Q: A tryptophan in a target loop stands out at this site, lying against two binder helices. The target is UPF0102 protein UV38_C0001G0144 from unclassified Candidatus Dependentiae, or possibly one domain of it: MNQNAFIGHSGEIEVARYLQKQGYAVKAINHRCRGGEIDVIVENESVRAFVEVKTRSQLYFDITEVVTPAKQRKIIVASYHYNAHAGWPEDKSIRFDVAIVHSGPLGMEVSYYPHAFTPNAEWFS

The starting design is a 65-residue minibinder: MKKLTFEEKAFIGLTAHNMADKAIRKGFNPKEIRKKNKEALAAVKNSDPEKVKKLLKKFKELLKQ

Modelled complex:
């Protein structure tokens, strides 16, 4: 068992709590499937969001540096497999979000970035 | 017929879903669009790239209106 995995999972739990307070239902935390891992999966009445969680001690990193194109591809593949297994949501859009967990004056804080990236399959259109 | 890789399936399937959602938000008939989206997702799952291209082209045309 990887001892450091629990530290990363506490960040995902903090993000899940944050999103519950925003009215989302938590569908999964640390979901593993063929193609990769998804840190948090949430839904509300209009959105199914696949959330990548990063833990930072500072707020100076650019959001585009947080989720590389290679990581985006892995998240996209994993979300497809989740949707194929759990069922595609007919009445919700699919969104890919990023959450940054950091230390602040009041303890752990979440900076949330909805719609951080989108799949592009233009070679098929 | 060439089979779709799992990466191609993922990008195409999610793109089709997003285009269907856009069409519904733009005011097209939700029941008709959801039916076409289900057909597209099934075609992706079954590695039918010609049917997928046809359905994506239809969604793209609808979104231009």
């Amino acid at each position: 068992m990887n001892q450091n995995a629990f530290i990363g999972h506490s960040g995902e739990i903090e993000v899940a709590r944050y999103l519950q307070k925003q009215g989302y239902a938590v569908k999964a935390i640390n979901h593993r499937c063929r193609g990769g891992e998804i840190d948090v999966i949430v839904e509300n009445e209009s959105v199914r969001a696949f959330v990548e969680v990063k833990t930072r001690s500072q707020l100076y990193f650019d959001i585009t540096e947080v989720v590389t194109p290679a990581k985006q591809r892995k998240i996209i593949v994993a979300s497809y497999h989740y949707n194929a297994h759990a069922g595609w949501p007919e009445d919700k859009s699919i969104r890919f979000d990023v959450a940054i967990v950091h230390s602040g004056p009041l303890g752990m804080e979440v900076s949330y970035y909805p719609h951080a990236f989108t799949p592009n399959a233009e070679w098929f259109s | 017929m060439k089979k779709l890789t799992f990466e191609e399936k993922a990008f195409i399937g999610l793109t089709a879903h997003n285009m269907a959602d856009k069409a519904i938000r733009k005011g097209f008939n939700p029941k008709e669009i959801r039916k076409k989206n289900k057909e597209a997702l099934a075609a992706v799952k079954n590695s039918d790239p010609e049917k997928v291209k046809k359905l994506l082209k239809k969604f793209k045309e609808l979104l231009k209106q």

How do they meet?

A: That tryptophan, W88, touches binder L14 and H17 in helix 1 and L41 in helix 2. All structures and outcomes here are predictions, so experiments might disagree. Mutations are always in the binder, and their contact partners belong to the target.

Q: The start is our incumbent, the design to beat. L14 nestles among I76, W88, I94, F96 and P119, while K53 in helix 3 grazes F124. Would L14R/K53F be a gain or a loss?

A: A large predicted loss, with no reliable placement of the binder. Burying a charge in that hydrophobic pocket is the likely cause, though K53F may contribute.

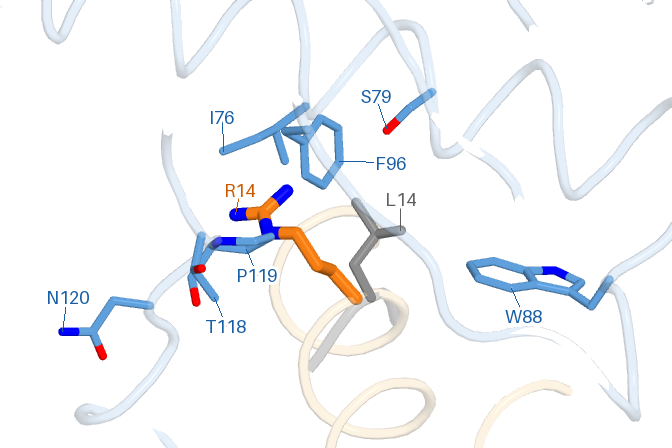
L14R overlaid on the earlier pose, with the old side chain gray, the new orange, and target residues including I76, W88 and F96 blue. The close-ups each come from a single predicted structure, whose polar contacts are dashed; the text counts only contacts that most of the models share.

Q: E7 forms a salt bridge with R73 and touches V77. Should we anticipate weaker binding from E7F?

A: Yes, weaker binding is anticipated. Phenylalanine touches both partners but cannot pair charges, which probably matters. Binder F11 also loses R73.

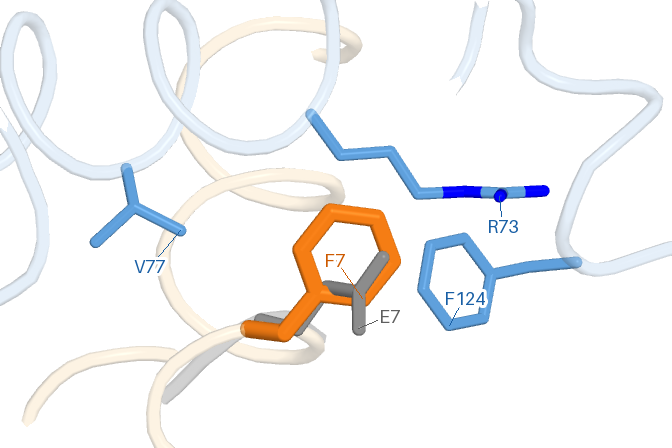
E7F beside target R73 and V77.

Q: H17 lies against W88, P89 and I94 and hydrogen-bonds to the backbone of P89 and K92. How would H17I shift binding?

A: It would likely weaken greatly, and no dependable complex emerges. Isoleucine's side chain cannot make those hydrogen bonds, a plausible cause.

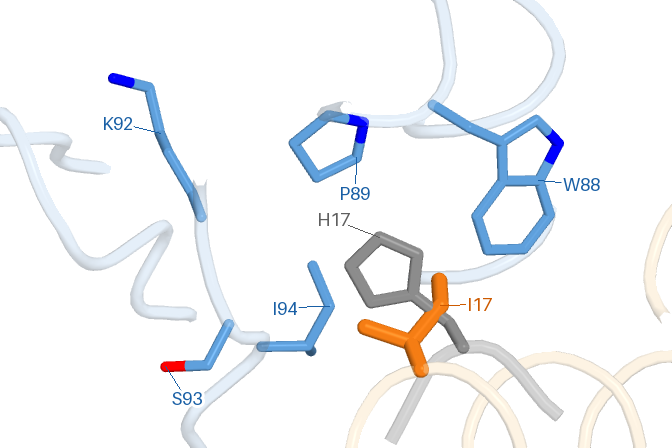
H17I with target W88, P89 and K92.

Q: T15 rests on A121. Is T15S a gain or a loss?

A: Neither is predicted, so the incumbent stays. Serine only brushes P119, and binder F11 loses W123, suggesting that threonine's methyl group and these contacts add little.

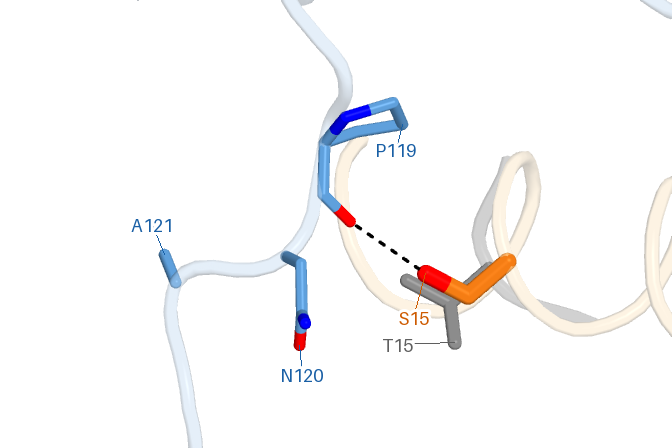
T15S near target P119, N120 and A121.

Q: Would one expect T15W, at that same spot against A121, to bind less well?

A: Yes, much weaker binding is expected, without a convincing bound arrangement. Since serine is tolerated, tryptophan is probably too bulky.

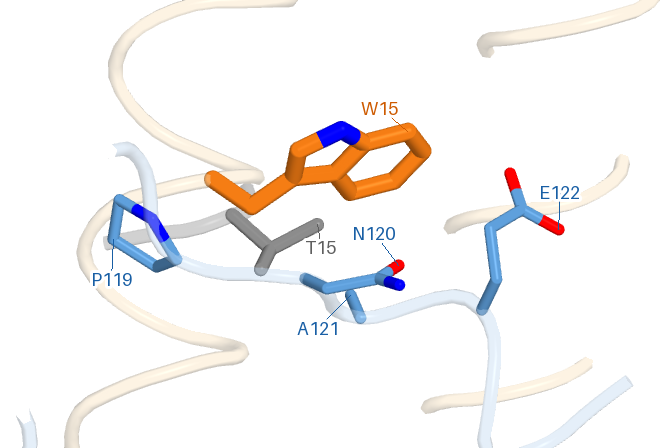
T15W near target P119 through E122.

Q: L41 leans on W88. What would L41V do to binding?

A: It would likely weaken. The shorter valine hardly reaches W88, which may loosen that patch. Binder H17 loses its P89 hydrogen bond, although binder D21 gains one to S93.

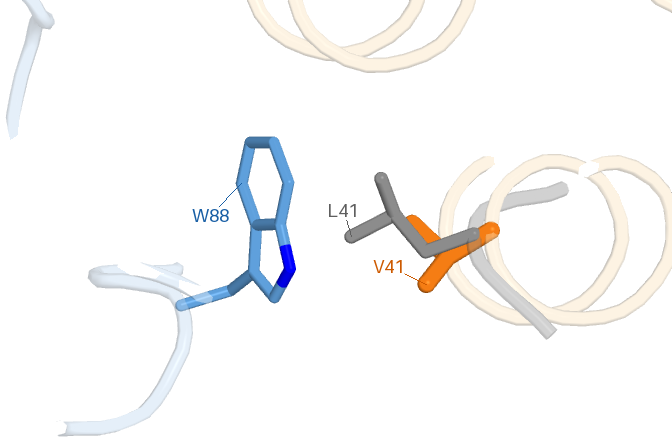
L41V beside target W88.

Q: E7 pairs with R73, and E8 touches F124. Would E7W/E8V help or hurt?

A: It is predicted to hurt badly, leaving the binder's position uncertain. Losing the salt bridge would fit the E7F result, but the two mutations' effects cannot be separated.

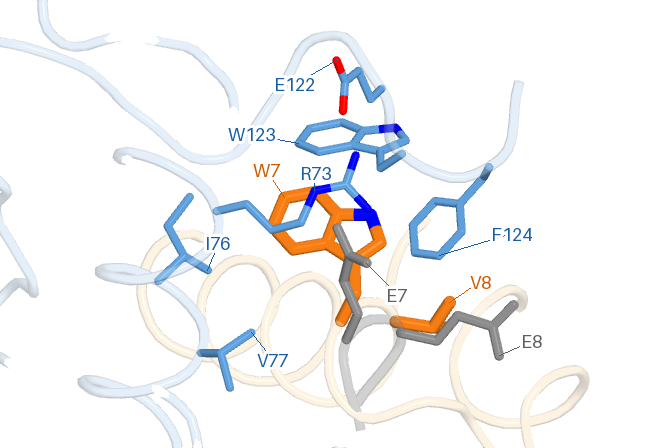
E7W/E8V with target R73, V77 and F124.

Q: A10 sits against I76, V77 and Y80, and I12 against F124. Should the A10Y/I12F candidate bind less well?

A: Yes, far less well in the prediction. Y10 hydrogen-bonds to H81 but leaves I76, while F12 keeps F124. Binder E7, K9 and F11 lose contacts, suggesting that the added bulk displaces helix 1.

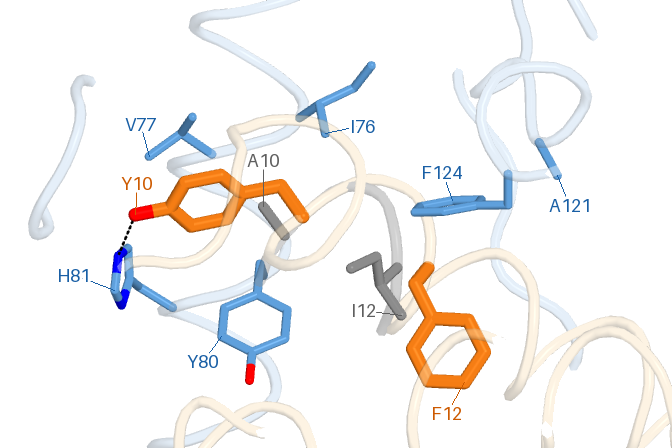
A10Y/I12F with target I76, Y80, H81 and F124.

Q: F11 contacts R73, I76, P119 and W123. How would binding respond to F11Q?

A: It would probably strengthen greatly, and this candidate becomes the incumbent. Glutamine keeps I76 and W123 and hydrogen-bonds to the N120 backbone. An amide may satisfy a polar group that the ring could not.

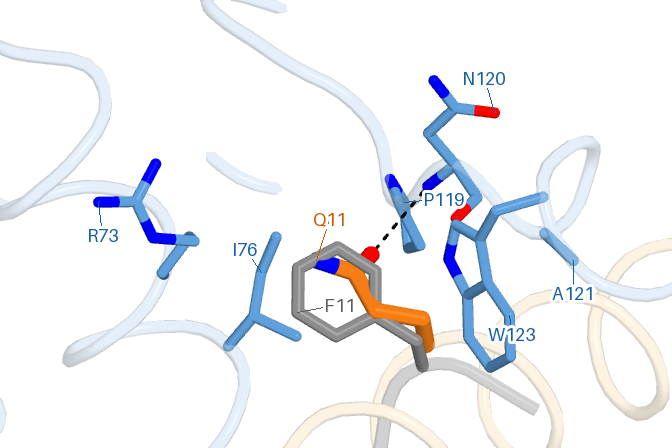
F11Q among target I76, N120 and W123.

Q: In this incumbent, N18 hydrogen-bonds to the I94 backbone, and V44 in helix 2 touches Y80. Is N18S/V44I a gain or a loss?

A: A predicted loss. S18 has no lasting contact and I44 only skims Y80. Either change could be responsible, and new contacts elsewhere with S93 and W123 apparently do not compensate.

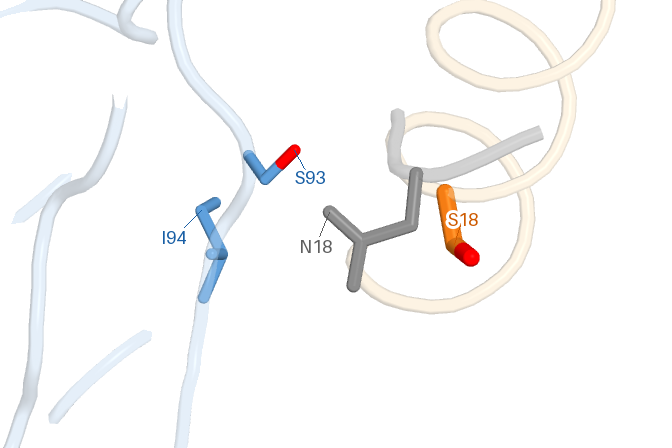
N18S beside target S93 and I94.

Q: L4, in a loop, has no stable partner, while L56 in helix 3 meets F124. Would you anticipate weaker binding from L4F/L56D?

A: Yes, that is the prediction. F4 reaches F124, but D56 lets go, and binder V44 loses Y80. Replacing leucine with a charge may disturb helix packing.

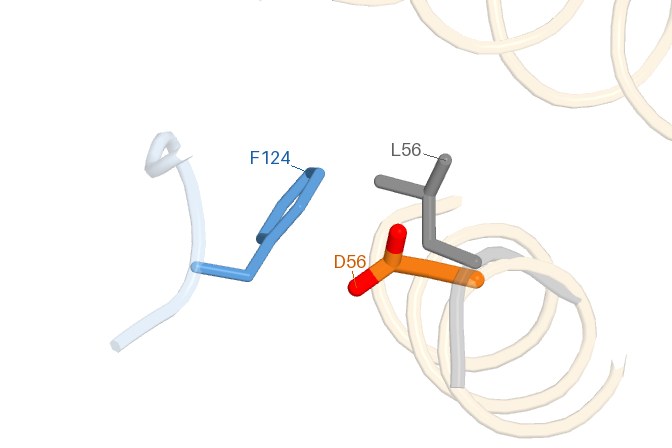
L56D near target F124.

Q: Neither A16 in helix 1 nor P49 in helix 3 consistently touches the target. How would A16I/P49E shift binding?

A: It would probably strengthen, and both mutations carry forward. E49 lies against W123, while I16 still lacks a partner. The new contact or a steadier binder fold could explain it, but neither mutation is assessed alone.

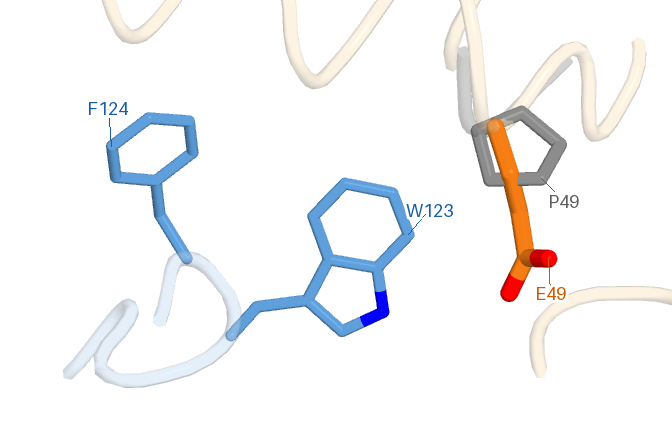
P49E with target W123 and F124.

Q: F6 now touches H81, and I12 touches W123. Would F6D/I12L be a gain or a loss?

A: A predicted gain, giving a new incumbent. D6 forms a salt bridge with target R34 and hydrogen-bonds to H81, while L12 spans W123 and F124. Polar pairing, packing or both may help.

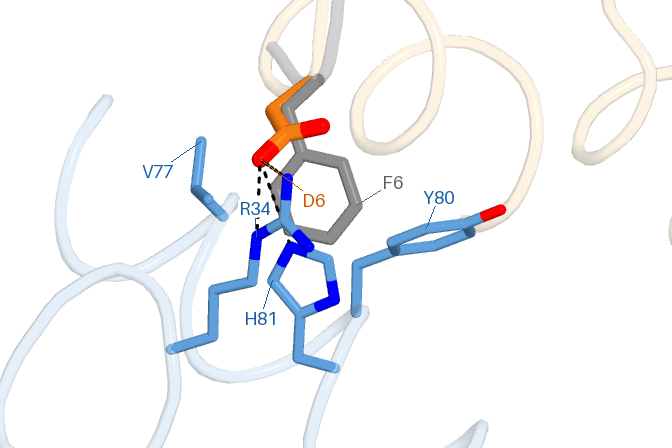
F6D with target R34 and H81.

Q: With D6 holding target R34 and H81, and E8 now on W123, should D6Y/E8D bind less well?

A: No, comparable binding is anticipated, and the incumbent stays. Y6 lies against V77, Y80 and H81, and D8 keeps W123. Aromatic packing may offset the lost polar bonds.

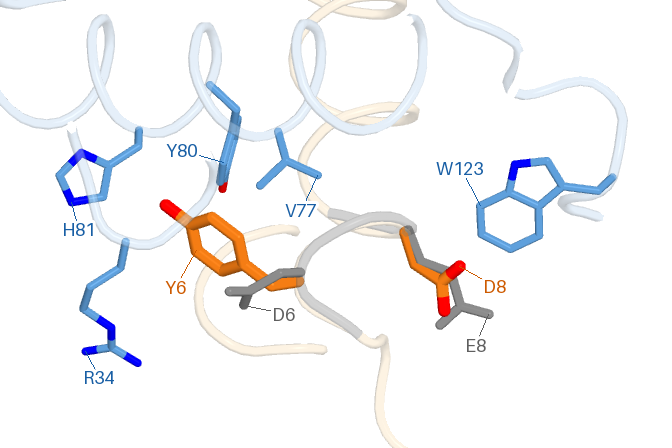
D6Y/E8D with target R34, Y80, H81 and W123.

Q: K45 in helix 2 grazes Y80, and E49 now rests on F124. How would K45Q/E49N change binding?

A: Probably not appreciably, so neither is kept. N49 retains F124, and Q45 hydrogen-bonds to Y80, perhaps merely replacing a bond to water.

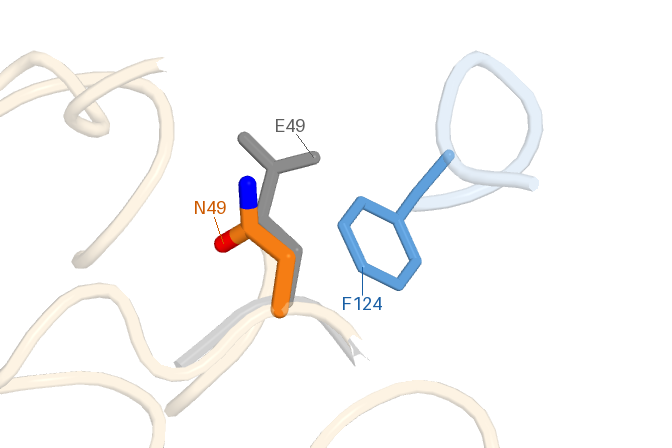
E49N beside target F124.

Q: L12 touches W123 and F124. Is the reversal L12I a gain or a loss?

A: Neither, by prediction, and leucine stays. Isoleucine reaches both rings too, suggesting that F6D supplies most of the F6D/I12L gain.

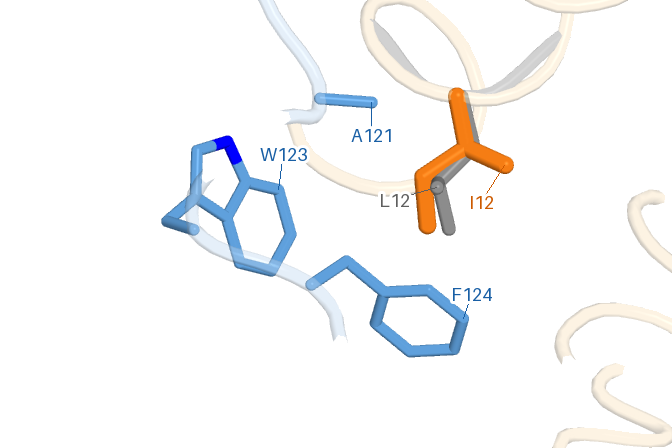
L12I with target W123 and F124.

Q: D21 in helix 1 sits against S93. Would one expect D21Y to weaken binding?

A: No, similar binding is expected, and aspartate stays. Tyrosine adds D91 and K92, and binder Q11 gains W123, but binder R25 loses its hydrogen bond to the S46 backbone. These changes may cancel.

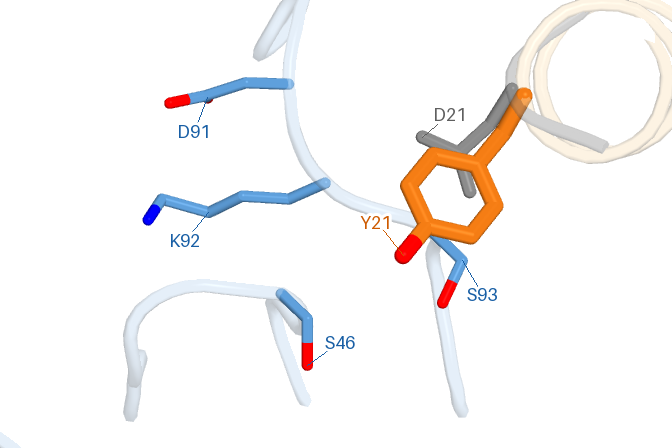
D21Y with target S46, D91, K92 and S93.

Q: With D21 on S93 and L41 on W88, how would D21Y/L41Y shift binding?

A: It would likely weaken sharply. Y21 again spans D91 to S93, and Y41 keeps W88 and hydrogen-bonds to E90. However, binder Q11 and L14 lose I76, and D6 loses its H81 bond. Since D21Y alone is neutral, L41Y is implicated, perhaps wedging the binder out of position.

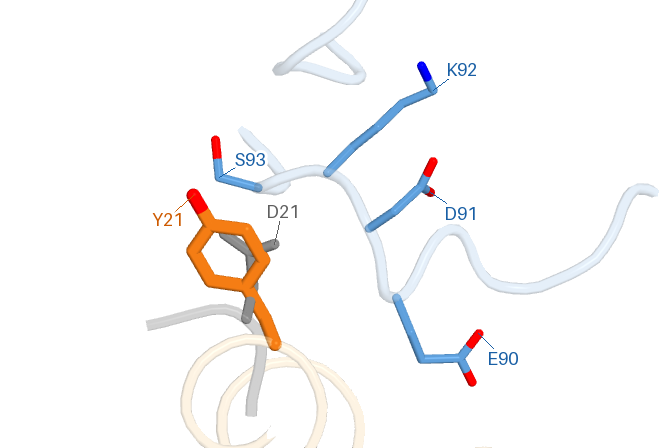
D21Y with target E90 through S93.

Q: Which design is best overall?

A: The one carrying F6D/F11Q/I12L/A16I/P49E, which has a confidently modelled interface and far better predicted binding than the start: MKKLTDEEKAQLGLTIHNMADKAIRKGFNPKEIRKKNKEALAAVKNSDEEKVKKLLKKFKELLKQ

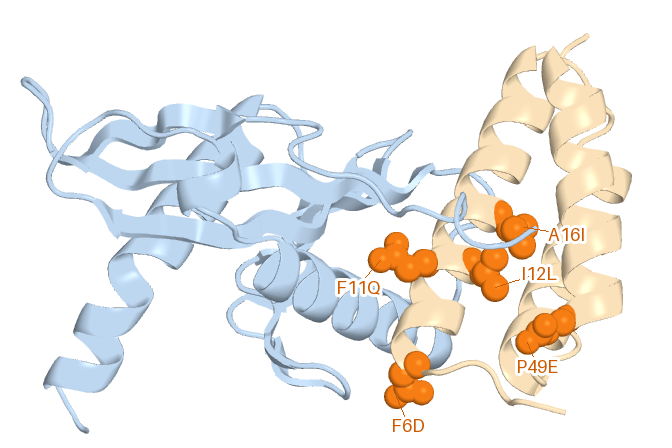
The final complex, with the target pale blue, the binder pale orange and side chains changed from the start as orange spheres.

Q: What does this target want from a binder?

A: The predictions favor a helix 1 that seats hydrophobic L14 in the pocket by target W88, supported by leucine at binder position 41. Around it, binder Q11, H17 and N18 offer hydrogen bonds to the target backbone, with Q11 the clearest single gain, and acidic E7 pairs with target R73. Binder position 6 suits aspartate, though tyrosine appears acceptable, and position 12 takes leucine or isoleucine.

They also favor keeping binder position 15 small, and probably position 10 too. They disfavor a hydrophobic replacement for E7 or H17, valine or tyrosine at 41 and, less certainly, a charge at 14 or 56.